# A nanobody against an archaeal core-binding domain

The starting design was a 113-residue nanobody, set against a largely helical surface of a core-binding (CB) domain-containing protein from a Candidatus Bathyarchaeota archaeon. Every structure here, and the effect of every swap, was inferred by computation rather than measured.

The starting nanobody: DVQLVESGGGLVQPGGSLRLSCAASESIIKKHGMAWYRQGPGEQRELVAVILRSGGTDYADSVKGRFTISRDNAKNMVYLLMSNLRPEDTAVYYCNRGNNKPWGQGTQVTVSS

Its target: MGRAKYGYLLQDIDIKRWYENVARGSEVTADVYLRRLGAFCKHFKLKPKRLVALGEDELYNLLLDYVSALERAGRAGSYIESALKAVKSWLAHNGIEIRRRIKIRGARDTPSLTVDQNFRGMIP

This is the structural model for those sequences.
């Protein structure tokens, strides 16, 4: 029941616009991002649009706290990375950039993807 | 450094209305989401309403249907129209572009018979 759990979020036009924009790059990514954003917001009992009203320091601290909570719950680093990417994607859609880096135990920092690294994955 | 000045508060009877205004010193309102917060006596500051850059809005459950956030980008103004006011709406109201310092002085709203 992947997308169905948080599908109600798409009833909000602002969230739907974000989702559809991500989906232009990858529908799989958009579905993952929706689930991760939903879980983040549920964890803190915040609605996605209310995140936009938080200060940049407060948002950074929430992201740090979420990483710590997910690590204590035994989540894989790749899951935690996708959660951060999803929340940051929503924030960026609303003009908010979290510039300070957030490290995750047991996961590599997100590397820059290059054409060489994408060579085997480029499928028309 | 951006300064935000809240105004429009006052004493009002239950069921009454007020319009709060937030003036920005620079043209930042169109670049960011803006929000109203309130802080009652002995309480933590809480989010009341938010307006996104897109114009989309959201409200705390306690004020939904009674309060309307809006903005005028040309005038660098954000507004909070408060209707059907209740005693529990009594608080100092602040506007900000997130929970970032500095906060303005706020504007007091008192709802009392």

Numbering runs sequentially along each chain, not by an antibody scheme. The nanobody leaned heavily on CDR2. Its Leu52 lay against the target's Asp14, Lys49 and Val52, its Arg53 rested on Asn94, and its Ser54 hydrogen-bonded to Asp14. Its Asp58 formed salt bridges with the target's Lys47 and Arg50. Nearby, the target's Ala53 was surrounded by the binder's framework residues Tyr37 and Leu47, along with Val50 of CDR2 and Asn99 of CDR3.

## CDR2 and the surface beneath it

Ser54Gly was predicted to make the nanobody a far tighter binder than the starting design. The serine's hydrogen bond to the target's Asp14 disappeared, and glycine only grazed Asp14 and Arg17. However, the backbone of binder Gly56 now bonded to Asp14, and binder Leu52 reached the target's Trp90. Removing the side chain probably let the loop settle closer. This mutant became the best design so far.

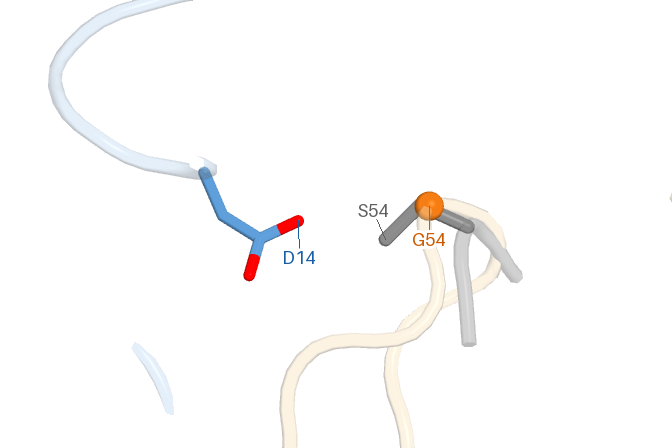
Ser54Gly beside the target's Asp14, with the old side chain in gray, the new residue in orange and the target in blue. These views use one predicted model apiece and draw its polar contacts as dashes; the text follows the consensus of the predictions, so the two can differ.

When Leu52Thr was modeled on that design, the complex was stabilized. Leucine had touched the target's Asp14, Lys49, Val52 and Trp90, whereas threonine kept Lys49 and hydrogen-bonded to Asp14. The backbones of binder Gly33 and Arg53 also gained bonds to the target's Asn94, suggesting that a smaller, polar residue both suited the aspartate and let its neighbors approach. The swap was kept.

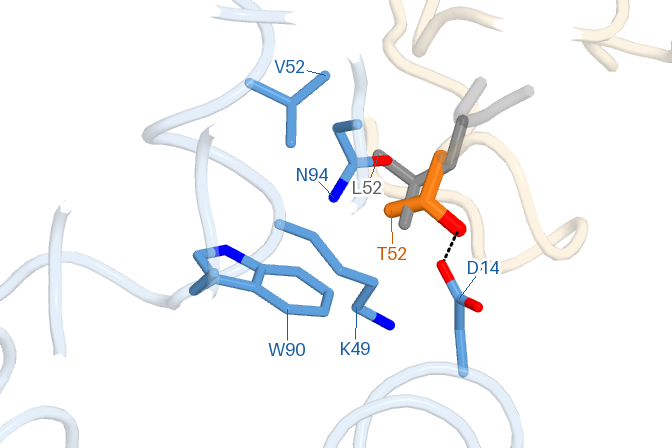
Leu52Thr among the target's Asp14, Lys49, Val52, Trp90 and Asn94.

Following Val50Gly, the target was expected to be bound far worse than by the best design so far. Valine had rested against the target's Val52 and Ala53, and the mutant could not be placed reliably. Stripping away that nonpolar side chain may have left a cavity. Valine stayed.

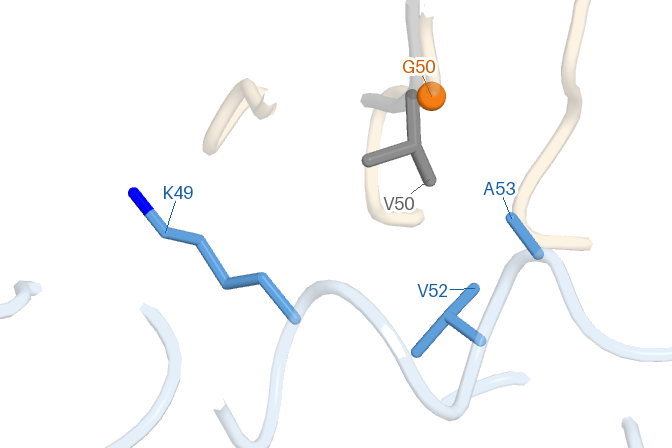
Val50Gly near the target's Lys49, Val52 and Ala53.

For Gly54Ile, predicted binding was far weaker than that of the best design so far. By now, the backbone of Gly54 was hydrogen-bonding to the target's Asp14 and Arg17. Isoleucine gave no trustworthy arrangement to inspect, but such a close approach plausibly left no room for a branched side chain. The swap was dropped.

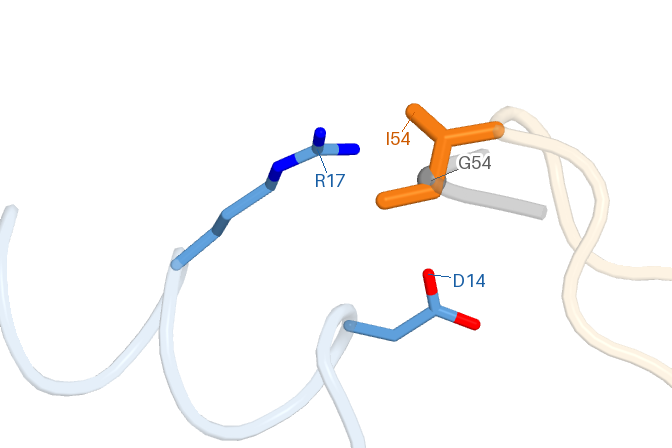
Gly54Ile beside the target's Asp14 and Arg17.

## Contacts across the three loops

As a variant of the best design so far, Gly33Ala in CDR1 was computed to be a stronger binder. Alanine preserved glycine's backbone bond to the target's Asn94 and added packing against Val52 and Asn94, as though its methyl group filled a small gap. Elsewhere, binder Thr52 reached the target's Trp90, and binder Arg53 bonded to His93. Alanine was carried forward.

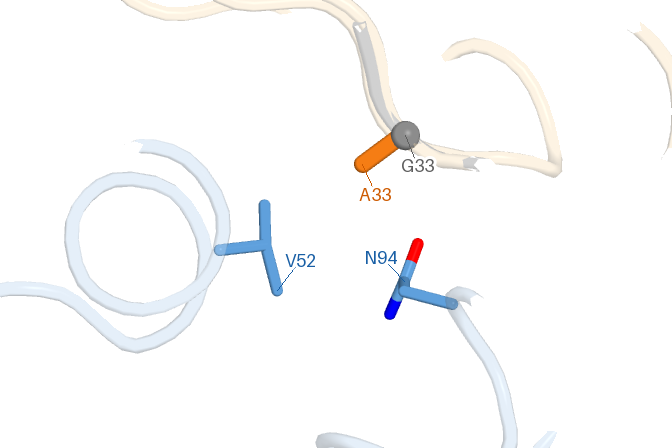
Gly33Ala beside the target's Val52 and Asn94.

Gly56Thr, in CDR2, likely made the nanobody a tighter binder, according to the prediction. Glycine had only skimmed the target's Asp12, Asp14 and Lys49. Threonine sat against Asp12 and hydrogen-bonded to it, and that pairing of hydroxyl with carboxylate probably accounted for the gain. This mutant became the best design so far.

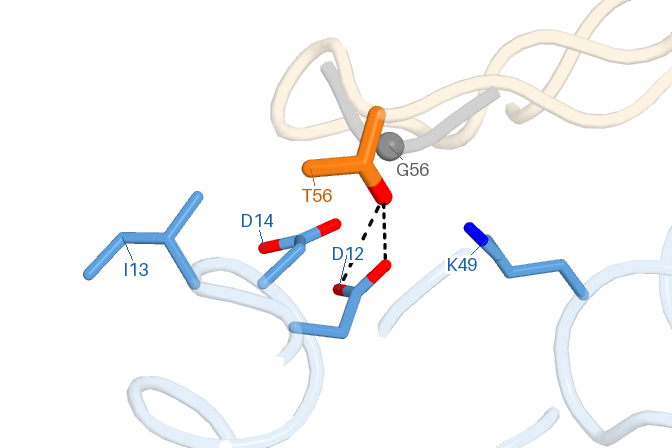
Gly56Thr near the target's Asp12, Ile13, Asp14 and Lys49.

When Asn100Lys was modeled in CDR3, the complex was destabilized. Asparagine had lain against the target's Gly55 and bonded to the backbone of its Glu56, while lysine found no lasting partner. Binder Asn99 also traded its bond to the target's Ala53 backbone for one to Leu54. A short amide seemed better suited to this stretch of main chain, and it stayed.

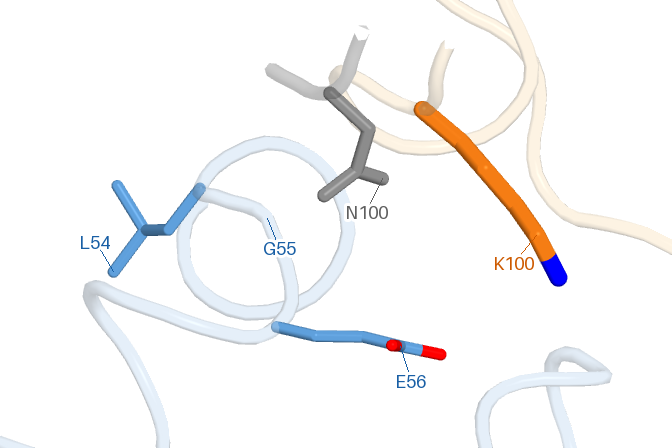
Asn100Lys near the target's Leu54, Gly55 and Glu56.

Following Ala33Ser, the target was predicted to be held far less well than by the best design so far. Serine still touched the target's Val52, but a side-chain hydrogen bond to Asn94 replaced alanine's packing and backbone bond there. The hydroxyl may have been costly to bury, or may have disturbed the backbone pairing. Alanine was retained.

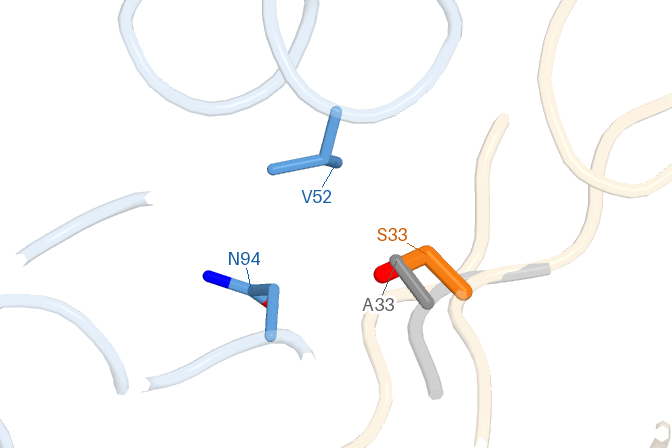
Ala33Ser beside the target's Val52 and Asn94.

## Along the CDR2 loop

For Arg53Asn, computed binding was weaker than that of the best design so far. Asparagine kept the bond to the backbone of the target's His93 and the contacts with Asn94. It lost arginine's packing on His93 and the bond to that side chain, presumably for lack of reach. The swap was set aside.

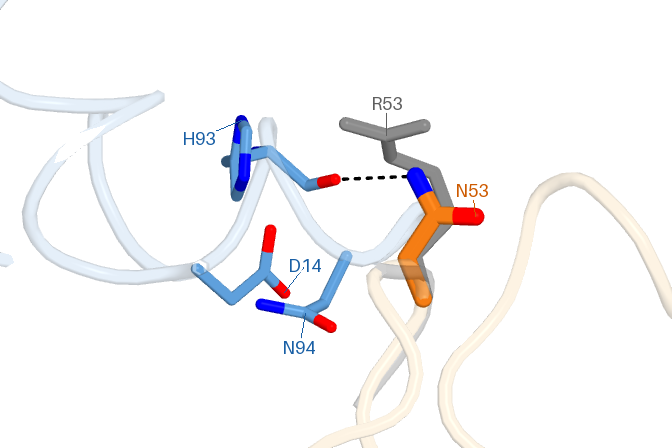
Arg53Asn near the target's Asp14, His93 and Asn94.

Gly54Ser, which restored the starting residue, was a far weaker binder in the prediction. Glycine had offered its backbone to the target's Asp14 and Arg17, whereas the serine mutant yielded no dependable complex. Even a small side chain appeared unwelcome, whether through crowding or because the turn needed glycine's flexibility. Glycine stayed.

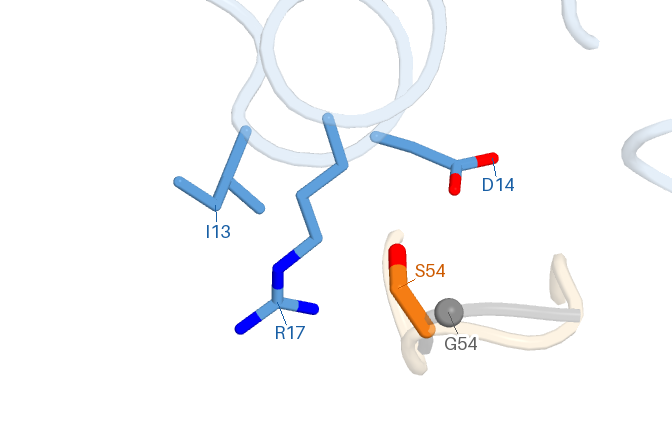
Gly54Ser near the target's Ile13, Asp14 and Arg17.

Val50Gly, tried again with Ala33 and Thr56 now in the binder, was predicted to loosen binding greatly. This time the contacts could be read: glycine hardly reached the target's Ala53, which valine had packed against. Binder Ala35 picked up a contact there, but binder Gly54 lost its bond to Arg17 and binder Asp58 its salt bridge to Lys47. Valine, which was retained, seemed to help seat the whole loop.

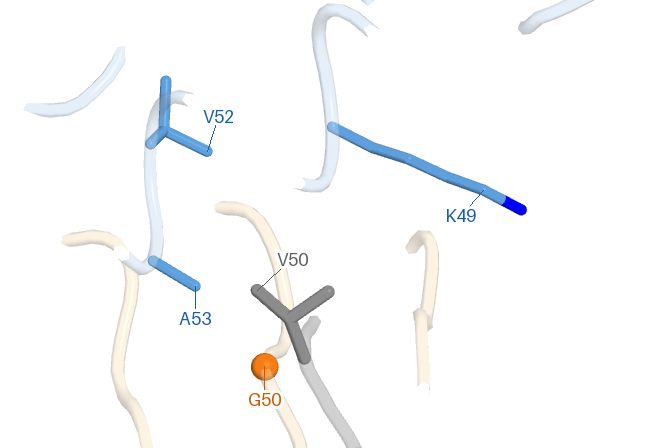
Val50Gly with the target's Lys49, Val52 and Ala53.

When Arg53His was modeled, the complex was less stable than with the best design so far. Histidine held on to the target's Asn94 but lost all of arginine's contacts with His93. As with asparagine, a shorter side chain apparently could not do the same job, so arginine remained.

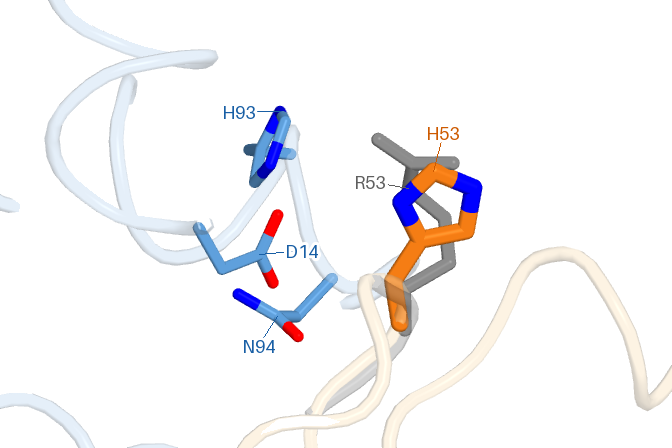
Arg53His near the target's Asp14, His93 and Asn94.

Following Thr52Trp, the target was expected to be bound far worse. Threonine had bonded to the target's Asp14 while nestling against Lys49 and Trp90. No convincing placement emerged for the mutant, and it was discarded. Since threonine had also outdone leucine, this site probably favored something small and polar.

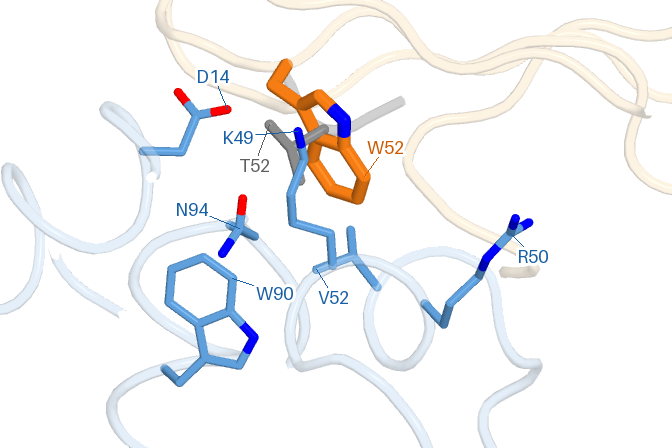
Thr52Trp among the target's Asp14, Lys49, Val52 and Trp90.

For Thr56Ala, modeled binding was weaker than that of the best design so far. Alanine touched the target's Lys49 but gave up the hydrogen bond and packing with Asp12. No other contact changed, which supported the idea that threonine earned its place through Asp12. Threonine stayed.

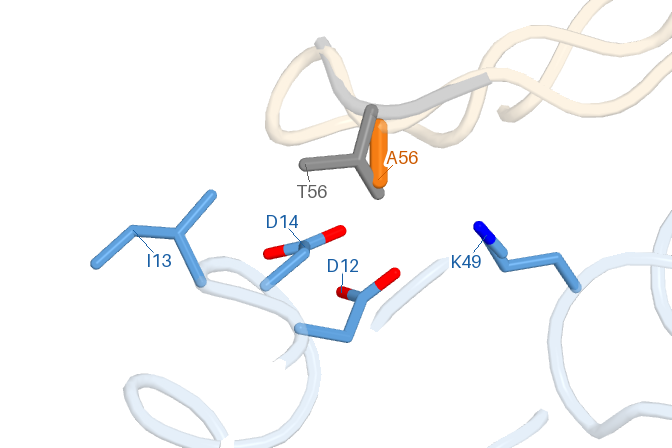
Thr56Ala near the target's Asp12, Ile13, Asp14 and Lys49.

As a variant of the same design, Thr56Ile was predicted to be a far weaker binder. Isoleucine spread across the target's Asp12, Ile13, Asp14 and Lys49, yet could not replace the hydrogen bond to Asp12. Covering carboxylates with hydrocarbon deprives them of water, which may explain why broader contact did not help. The swap was dropped.

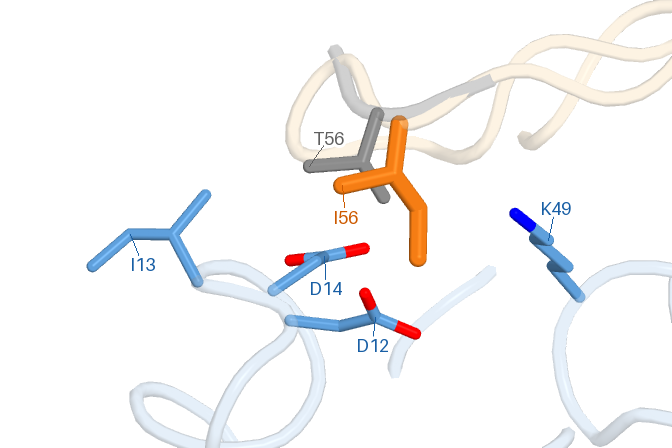
Thr56Ile with the target's Asp12, Ile13, Asp14 and Lys49.

## CDR3 and the polar contacts of CDR2

Gly98Ile, in CDR3, was computed to make the nanobody a far looser binder. Glycine had just brushed the target's Val52, Ala53 and Leu54. Those nonpolar neighbors might seem to invite isoleucine, but the mutant could not be positioned with any certainty, perhaps because there was too little space. Glycine was kept.

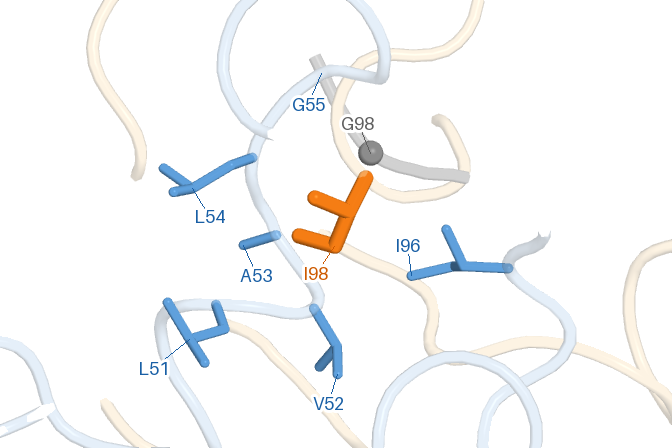
Gly98Ile, with the mutant laid onto the earlier design's pose, near the target's Val52, Ala53, Leu54 and Ile96.

When Asn100Leu was modeled, the complex was greatly destabilized. Leucine resembles asparagine in size, but its side chain cannot hydrogen-bond, and the contacts with the target's Gly55 and Glu56 vanished. As with lysine, binder Asn99 lost its backbone bond to the target's Ala53, suggesting that Asn100 also held its neighbor in place. Asparagine remained.

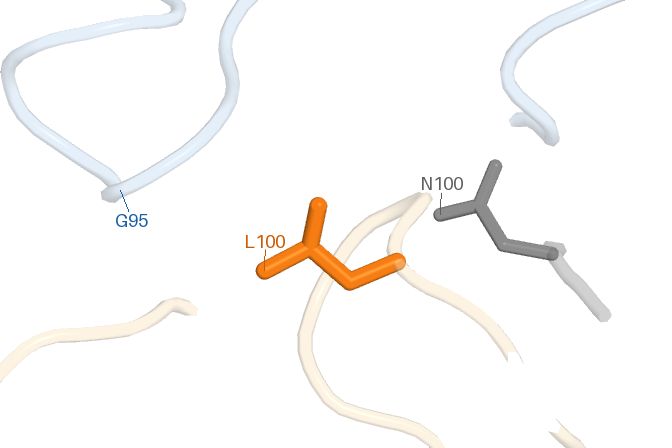
Asn100Leu, with the old binder laid onto the new pose and the target's Gly95 drawn.

Following Arg53Glu, back in CDR2, the target was predicted to be bound far worse. Arginine had engaged the target's His93 and Asn94, while glutamate left no reliable structure to compare. Reversing the charge on a loop facing the target's Asp12 and Asp14 may have added repulsion to the loss of reach. The swap was not kept.

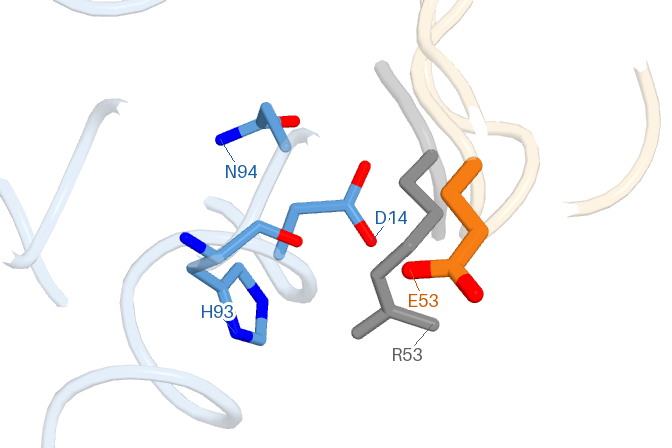
Arg53Glu near the target's Asp14, His93 and Asn94.

For Thr56Glu, expected binding was far weaker than that of the best design so far. Glutamate touched the target's Asp12, Ile13 and Lys49 and bonded to the Ile13 backbone. But it put a negative charge beside Asp12, where threonine had offered a hydrogen bond, and repulsion probably outweighed the new contacts. Threonine stayed.

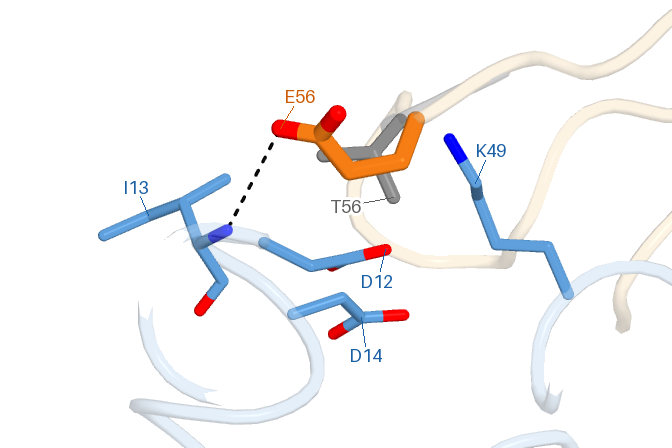
Thr56Glu near the target's Asp12, Ile13, Asp14 and Lys49.

## The whole interface

The best design overall was Gly33Ala/Leu52Thr/Ser54Gly/Gly56Thr. It was predicted to bind far better than the starting design, and its interface was modeled with confidence.

Its sequence: DVQLVESGGGLVQPGGSLRLSCAASESIIKKHAMAWYRQGPGEQRELVAVITRGGTTDYADSVKGRFTISRDNAKNMVYLLMSNLRPEDTAVYYCNRGNNKPWGQGTQVTVSS

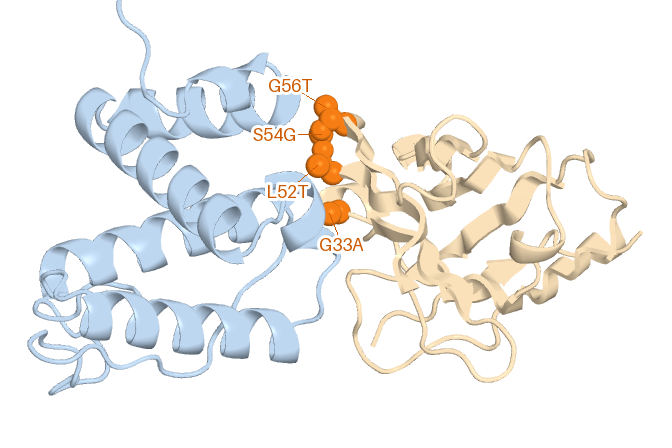
The final complex, with the target in pale blue, the binder in pale orange and the side chains changed from the start as orange spheres.

So what did this target want? The predictions favored a compact CDR2 that offered hydrogen bonds to the target's Asp12 and Asp14. On the binder, that meant small, hydroxyl-bearing threonines at 52 and 56, with glycine at 54 bringing its backbone close. They also favored a long, positive arginine at 53 to engage the target's His93, alanine at 33 against its Val52 and Asn94, nonpolar valine at 50 over its Ala53, and asparagine at 100 to meet its backbone. The binder's Tyr37, Leu47, Asp58 and Asn99 made contacts too, but were never swapped, so their preferences remained untested.

The predictions argued against bulk at binder positions 52, 54 and 98, hollowing out position 50, serine at 33, negative charge at 53 or 56, and hydrocarbon in place of the hydrogen-bonding groups at 56 and 100. On the whole, they favored side chains that fitted closely and left the backbone hydrogen bonds intact.